The starting design was a 124-residue nanobody modelled against a 4'-phosphopantetheinyl transferase from Amycolatopsis. Every structure and binding outcome described here was predicted by computation, not measured.

Target sequence: MTMWSPAWRQPSGALGERLEPGRDVHVWRIALARVLAPGDAYGLLGGLSEDELRRAAQFVVEEERIRFLASHVALRQVLACYTGAGPRAVGLTYDGGRPVLAGRTGLEFSLSRSGGLALVAVASGVRVGVDVEEVRPVDHTGLAERTLTVGEAAGVAGPETFFRYWACKEAALKADGTGLAGLPGPAFTLTGDDVVFTGTDRPEWTIRELGAGPRHAAALAVQARPVTVRAFDWLPAGAHQEGVPR

Starting nanobody: EVQLVESGGGVVQPGGSLRLSCAASGFTLSDYSMYWYRQAAGIERELIAAIITNGFPIYVDSVKGRFTISRDNSENTMYLQMNSLRAEDTGLYYCARDLDSGPGGPYLDKYLSWGQGTLVTVSS

In silico complex, binder last:
């Protein structure tokens, strides 16, 4: 009963052919500062829809706006690997606040960002949810009382343990689609160094912590059992050496 | 130029009613999940109600059956109808816009933008 600690690799080959329905999940890790740092940030933003640009403009804090833009640029490039369309042509719509692919593709994804890190989970034929949380000072006692089960809250001794439970809850709620109404379920226990899904109310689901980097808690929920997780570090396409004309 | 302006607060006796308004400008309110929070003196703000983009309302247990969240898209305004008010409902009431959706986001105050608040006092 351990967390997923995958080797994060550069993507290669035909990723869609390696995404077996109901069995495989691909998780992409994105260092947000690297997305718009290349010498063609304006060209990369051209891959976003007018709606995404309008949403970005609503963030008051510039750092949050840049991170939102970066996450959506990377999201579209990730999804393009599976749809066969260019990033601009990836159609995103919203279903109760959750972004989904337009049309009937069978492809499922989940996006989460916190601090300078984003995760994208991709699966075929099954629901998937991912969450990442920068571990930071919060009122972990009060938050645990409002959002966790009594047994879980009793085990929260600090912000790190709170965010570990929280990431699992968020991932599960995203995969479930129930939103706020699904709290405080599903239930987890702390066993040694692991937050463990009990499985009693969702026996066909796999929900586990995901090792995504230092000072972050992350989790992945998949509406399938068993699952194989493959992990990729996102890199900008066609990265250019500094000083080379485009 | 994005603004959220709460109004409709005041002094009311226990058992009474108030209707709060949150007027939005600079954005289309129905494009975002919207929340009501309240803050009693010396306590952190707490979520009390949400209306998500599809119009579905969500309430915390302490206000279920007494409070109703709604919106009027033609007026770009969200409302909180508060009935059967109690002394513990006293506090500063804020509306908030969720810029980045997540089921637990309202509890962490994660990508939210806020109004200035409107005061509700329930006293005998």
């Amino acid at each position: 009963m351990t967390m997923w600690s995958p080797a994060w690799r550069q993507p290669s080959g035909a990723l869609g052919e390696r995404l077996e329905p109901g069995r495989d999940v691909h998780v992409w890790r994105i260092a947000l500062a690297r997305v718009l740092a290349p010498g063609d940030a304006y060209g990369l933003l051209g891959g976003l829809s007018e709606d995404e640009l309008r949403r970005a403009a609503q963030f008051v804090v510039e750092e949050e706006r840049i991170r939102f833009l970066a996450s959506h640029v990377a999201l579209r490039q990730v999804l393009a690997c599976y749809t066969g369309a260019g990033p601009r042509a990836v159609g995103l719509t919203y279903d109760g606040g959750r972004p989904v692919l337009a049309g009937r593709t069978g492809l499922e994804f989940s996006l989460s960002r916190s601090g300078g890190l984003a995760l994208v989970a991709v699966a075929s034929g099954v629901r998937v949810g991912v969450d990442v949380e920068e571990v930071r000072p919060v009122d972990h006692t009060g938050l645990a009382e409002r959002t966790l089960t009594v047994g879980e809250a009793a085990g929260v001794a600090g912000p790190e343990t709170f965010f570990r439970y929280w990431a699992c809850k968020e991932a599960a709620l995203k995969a479930d689609g129930t939103g706020l109404a699904g709290l405080p379920g599903p239930a987890f226990t702390l066993t040694g160094d692991d937050v463990v899904f009990t499985g009693t109310d969702r026996p066909e689901w796999t929900i586990r912590e995901l090792g995504a980097g230092p000072r972050h808690a992350a989790a992945l929920a998949v509406q399938a059992r068993p699952v194989t997780v493959r992990a990729f570090d996102w890199l900008p396409a066609g990265a250019h050496q500094e000083g080379v004309p485009r | 130029e994005v603004q959220l302006v709460e109004s409709g607060g005041g002094v009311v006796q226990p058992g009474g009613s108030l209707r709060l308004s949150c007027a939005a400008s600079g954005f289309t309110l129905s494009d975002y999940s919207m929340y009501w929070y309240r803050q009693a003196a010396g306590i952190e703000r707490e979520l009390i109600a949400a209306i998500i983009t599809n119009g579905f309302p969500i309430y915390v247990d302490s206000v279920k059956g007494r409070f109703t969240i709604s919106r009027d898209n033609s007026e770009n305004t969200m409302y909180l109808q508060m009935n059967s008010l109690r002394a513990e409902d006293t506090g500063l009431y804020y509306c908030a816009r969720d810029l980045d959706s997540g089921p637990g986001g309202p509890y962490l105050d994660k990508y939210l933008s806020w109004g200035q608040g409107t005061l509700v006092t329930v006293s005998s």

Residues are numbered sequentially along each chain, not by an antibody scheme. The binder's CDR3 loop supplied most of the interface. Its Pro103, Tyr107 and Leu108 lay against a largely helical target surface that included Leu143, Trp166, Leu173 and Leu180. Binder Asp100 and Lys110 formed salt bridges with target Arg113 and Glu133, respectively, while binder Leu99 and Tyr111 met target Phe59. This design was the first reference, and each step was made from, and compared with, the reference of the moment.

The first step, Phe27Leu/Leu108Val, altered a CDR1 residue that grazed target Gln58 and a CDR3 residue resting on target Leu143, Phe163 and Trp166. The pair was strongly disfavored by the calculation. No reliable binding pose emerged. Valine may have been too short for that hydrophobic patch, although neither edit was tested alone.

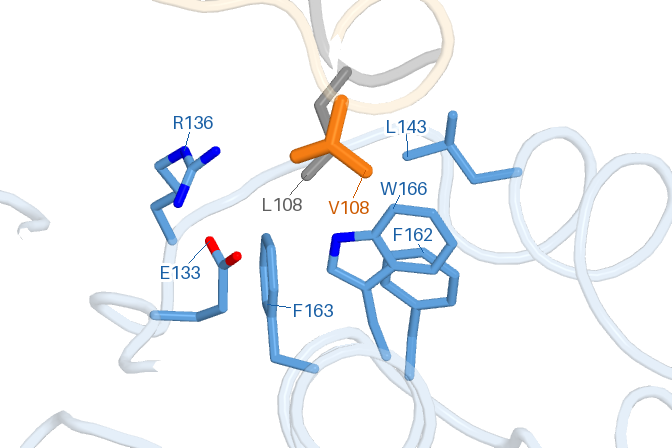
Leu108Val is shown near target Leu143, Phe163 and Trp166, with the old side chain gray, the new one orange and target residues blue. Here and below, any dashes link polar atoms that lie close in one sampled model; the text follows the consensus of the predictions, so the two can differ.

Lys110Arg changed the CDR3 residue that paired with target Glu133. It outperformed the starting design in silico and became the reference. Arginine kept the salt bridge and added a hydrogen bond to target Ser114, while binder Pro103 gained a backbone hydrogen bond with target Leu180. The broader hydrogen-bonding reach of the guanidinium group probably outweighed repulsion from nearby target Arg136.

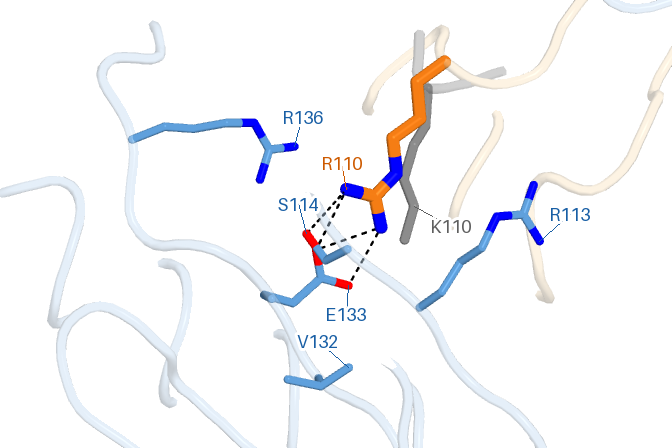
Lys110Arg is shown with target Ser114, Glu133 and Arg136.

Gly104Met added a side chain where the CDR3 backbone hydrogen-bonded to target Glu170. The calculation favored this edit, and it was carried forward. Methionine preserved that bond and settled against target Trp166, Lys169, Glu170, Leu173 and Leu183. Burying a flexible, nonpolar chain there apparently more than repaid the loss of the new Pro103 bond and of binder Tyr107's contact with target Leu183.

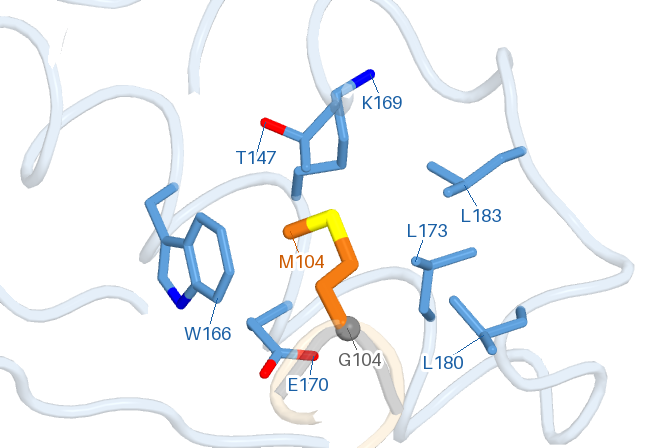
Gly104Met is shown among target Trp166, Lys169, Glu170, Leu173 and Leu183.

Gly105Leu enlarged the neighboring glycine, which only brushed target Trp166 and Glu170. This variant underperformed badly in silico and could not be placed with confidence. The loop may have needed glycine's small size or backbone freedom here.

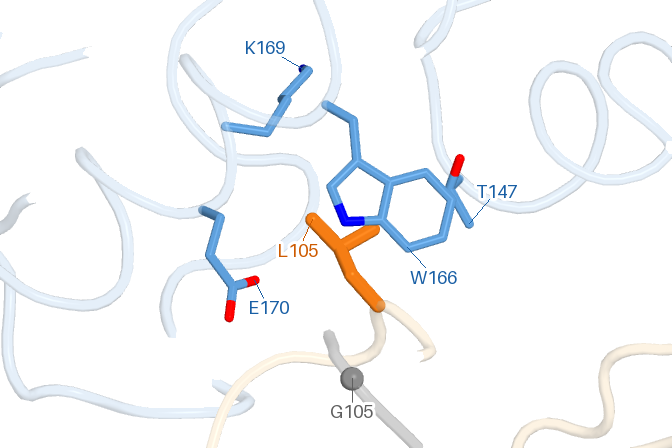
Gly105Leu is shown beside target Trp166 and Glu170.

Leu99Asn put a polar amide at a CDR3 position that leaned on target Gln58 and Phe59. It was disfavored by the calculation. Asparagine held on to Phe59 but lost Gln58, although binder Asp100 and Met104 picked up target Gly97 and Thr147, respectively. Leucine's nonpolar surface was presumably the better partner for the aromatic ring.

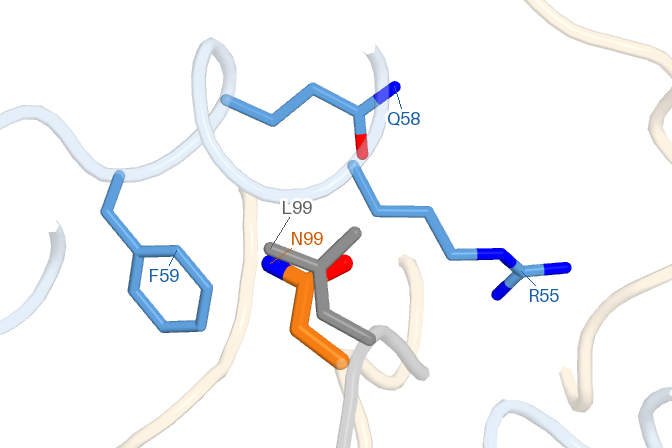
Leu99Asn is shown with target Arg55, Gln58 and Phe59.

Tyr107Gly removed the CDR3 ring that covered target Arg146, Thr147 and Leu180. In silico, the result fell far below the reference. No dependable pose remained, plausibly because a broad packing surface had gone and the loop had become more flexible.

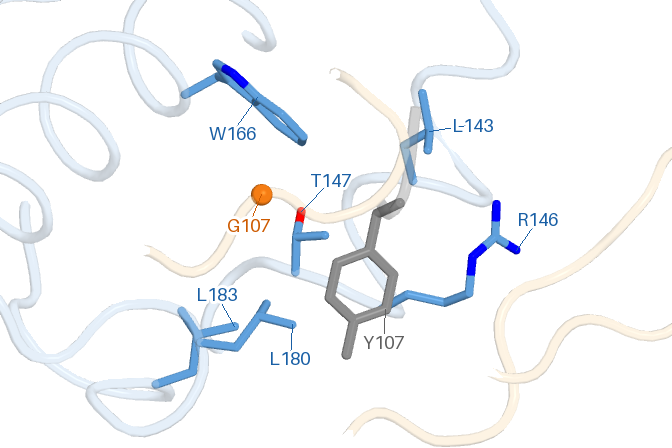
Tyr107Gly is overlaid on the reference pose near target Arg146, Thr147 and Leu180.

In CDR2, Ile58Leu shifted the branch point of a side chain touching target Leu180 and Ala181. The calculation had no real preference, so isoleucine stayed. Leucine reached the same residues, suggesting that either aliphatic shape served.

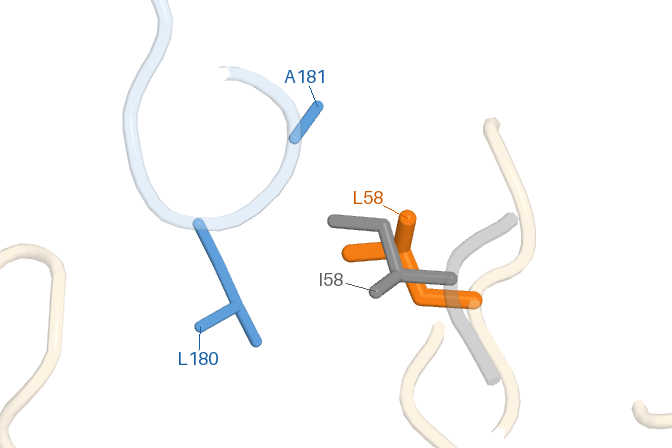
Ile58Leu is shown against target Leu180 and Ala181.

Pro103Leu replaced the CDR3 proline nestled against target Glu170, Leu173, Lys174 and Gly179. The edit was heavily disfavored by the calculation. Leucine lost Lys174, and binder Met104 lost its packing against target Glu170, Leu173 and Leu183. New hydrogen bonds, from the Leu103 backbone to target Glu170 and from binder Tyr111 to target Glu64, did not compensate. Proline's rigidity may have held the adjacent methionine in place.

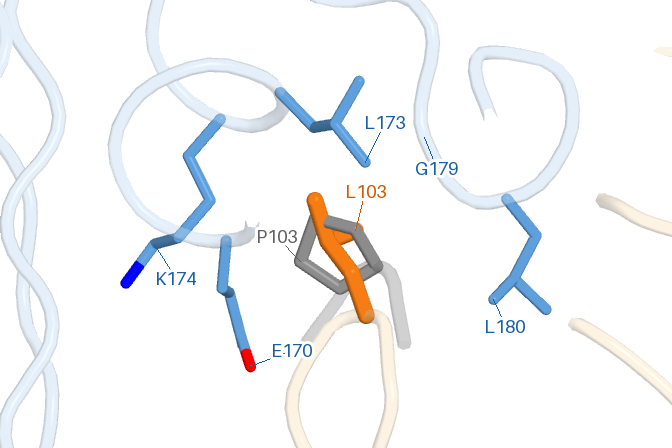
Pro103Leu is shown with target Glu170, Leu173, Lys174 and Gly179.

Leu99Arg returned to the leucine beside target Gln58 and Phe59, this time with a positive charge. It underperformed in silico by a wide margin. Arginine still met Phe59 and hydrogen-bonded to the Gln58 backbone, but binder Tyr111 no longer packed against target Arg113. As with asparagine, a polar group seemed a poor substitute for leucine.

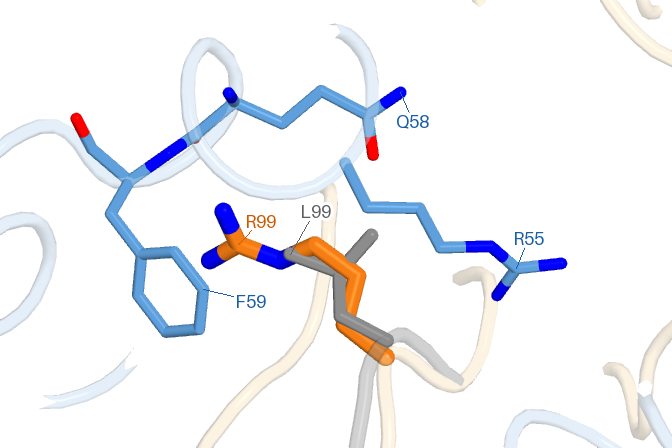
Leu99Arg is shown near target Arg55, Gln58 and Phe59.

Asp100Trp exchanged the CDR3 residue that touched target Phe68 and formed the salt bridge to target Arg113. The calculation strongly disfavored it and found no convincing pose. Loss of the charge pair, the bulk of the indole, or both could have been responsible.

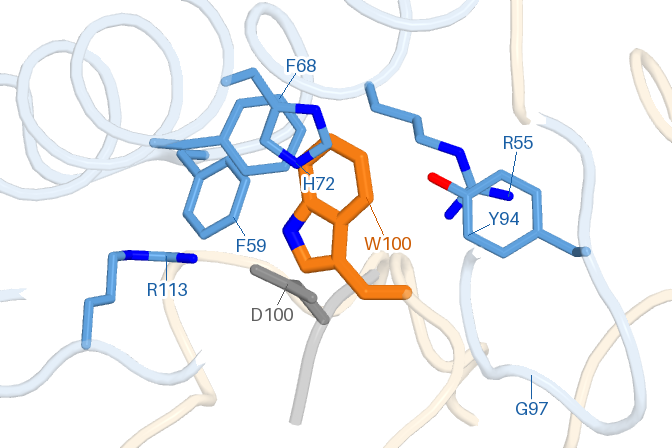
Asp100Trp is overlaid on the reference pose among target Phe59, Phe68 and Arg113.

Ser113Gln lengthened a binder residue at the end of CDR3 that had only a glancing contact with target Gln58. The variant underperformed in silico. Glutamine found no stable partner on the target, while binder Met104 gained target Thr147. These small changes did not explain the result.

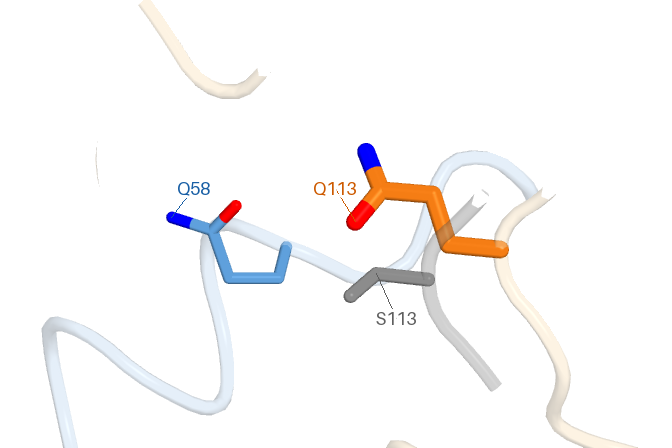
Binder Ser113Gln is shown beside target Gln58.

Tyr35Ile/Pro103Tyr changed both a CDR1 residue that skimmed target Leu180 and the proline lying against target Glu170, Leu173, Lys174 and Gly179. Together the edits were sharply disfavored by the calculation, and the binder's placement became uncertain. This fit a structural role for the proline, but the CDR1 edit may also have contributed.

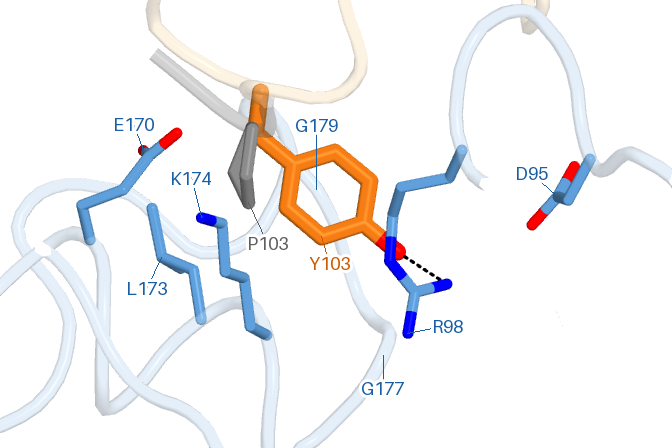
Pro103Tyr is shown with target Glu170, Leu173, Lys174 and Gly179.

Gly105Ser gave a small polar side chain to the glycine at the edge of target Trp166 and Glu170. The calculation disfavored it. Serine touched those residues just as lightly, and binder Pro103 lost its packing against target Glu170. Since serine cost less than leucine had, size probably mattered here, perhaps along with backbone freedom.

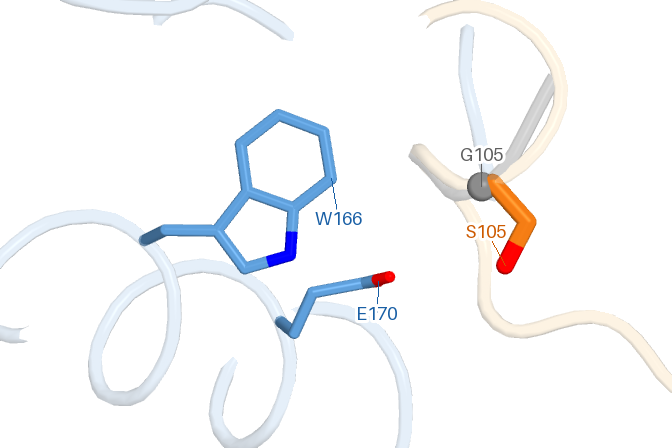
Gly105Ser is shown beside target Trp166 and Glu170.

Pro103His/Tyr107His put histidines in place of the proline on target Glu170, Leu173, Lys174 and Gly179 and the tyrosine on target Arg146, Thr147 and Leu180. This design greatly underperformed in silico, yielding no trustworthy pose. Loop rigidity and aromatic packing may both have suffered, though their shares could not be separated.

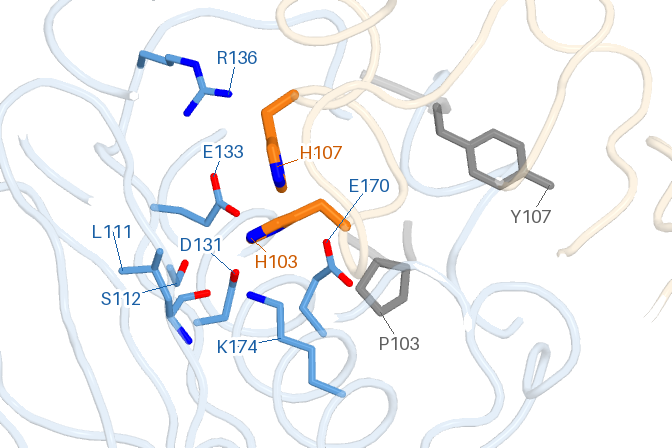
Pro103His/Tyr107His is overlaid on the reference pose, with target Glu133, Arg136, Glu170 and Lys174 drawn.

Phe56Val/Arg97Lys shrank a CDR2 residue resting on target Ala181 and swapped a CDR3 arginine that only just reached target Gln58. The pair was favored by the calculation and became the reference. Valine kept only a faint contact with Ala181, lysine hydrogen-bonded to Gln58, and binder Tyr107 regained target Leu183. The added contacts may have accounted for the gain, but neither edit could be credited alone.

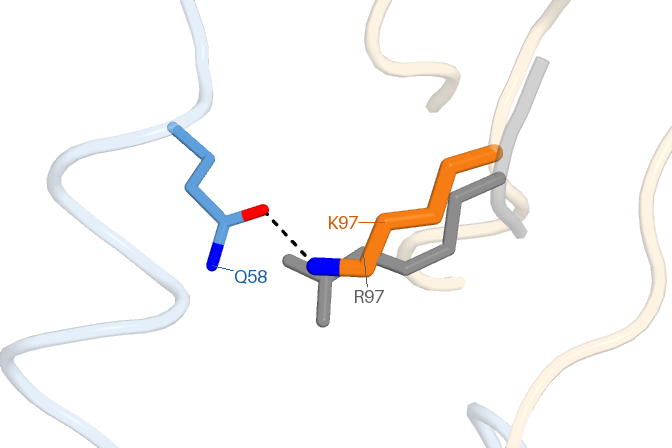
Arg97Lys is shown with target Gln58.

Lys97Asn replaced the lysine bonded to target Gln58 with a shorter, neutral amide. It performed about as well as the reference in silico, and lysine was retained. Asparagine kept the hydrogen bond, and binder Tyr32 formed another to Gln58. Binder Asp31 gained a backbone hydrogen bond to target Arg55 but came close to the like-charged target Asp51. A positive charge thus seemed dispensable at position 97.

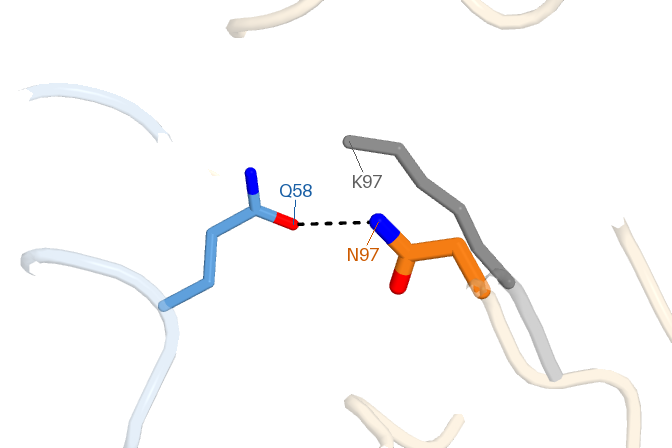
Lys97Asn is shown with target Gln58.

The best design overall carried Phe56Val/Arg97Lys/Gly104Met/Lys110Arg. It far outperformed the starting nanobody in silico, and its interface was predicted with confidence.

Final nanobody: EVQLVESGGGVVQPGGSLRLSCAASGFTLSDYSMYWYRQAAGIERELIAAIITNGVPIYVDSVKGRFTISRDNSENTMYLQMNSLRAEDTGLYYCAKDLDSGPMGPYLDRYLSWGQGTLVTVSS

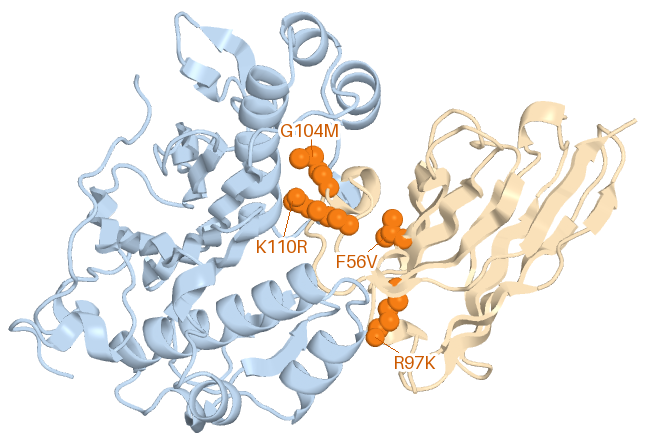
The whole final complex is shown with the target pale blue, the binder pale orange and the side chains that differ from the start as orange spheres.

Against this target, the predictions favored a CDR3 that combined hydrophobic packing with two salt bridges. On the binder, they preferred methionine to glycine at 104, against target Trp166, Leu173 and Leu183, along with tyrosine at 107 and leucine at 99. Leucine at 108 probably helped too, though it was changed only in a pair. The favored charges were aspartate at 100, facing target Arg113, and arginine at 110, facing target Glu133. Binder position 97 accepted lysine or asparagine as a hydrogen-bond partner for target Gln58, and binder position 58 accepted isoleucine or leucine. Proline at 103 and glycine at 105 were best left in place, likely to preserve the loop's shape. The predictions also argued against polar or charged residues at 99, tryptophan at 100, loss of the ring at 107 and glutamine at binder position 113.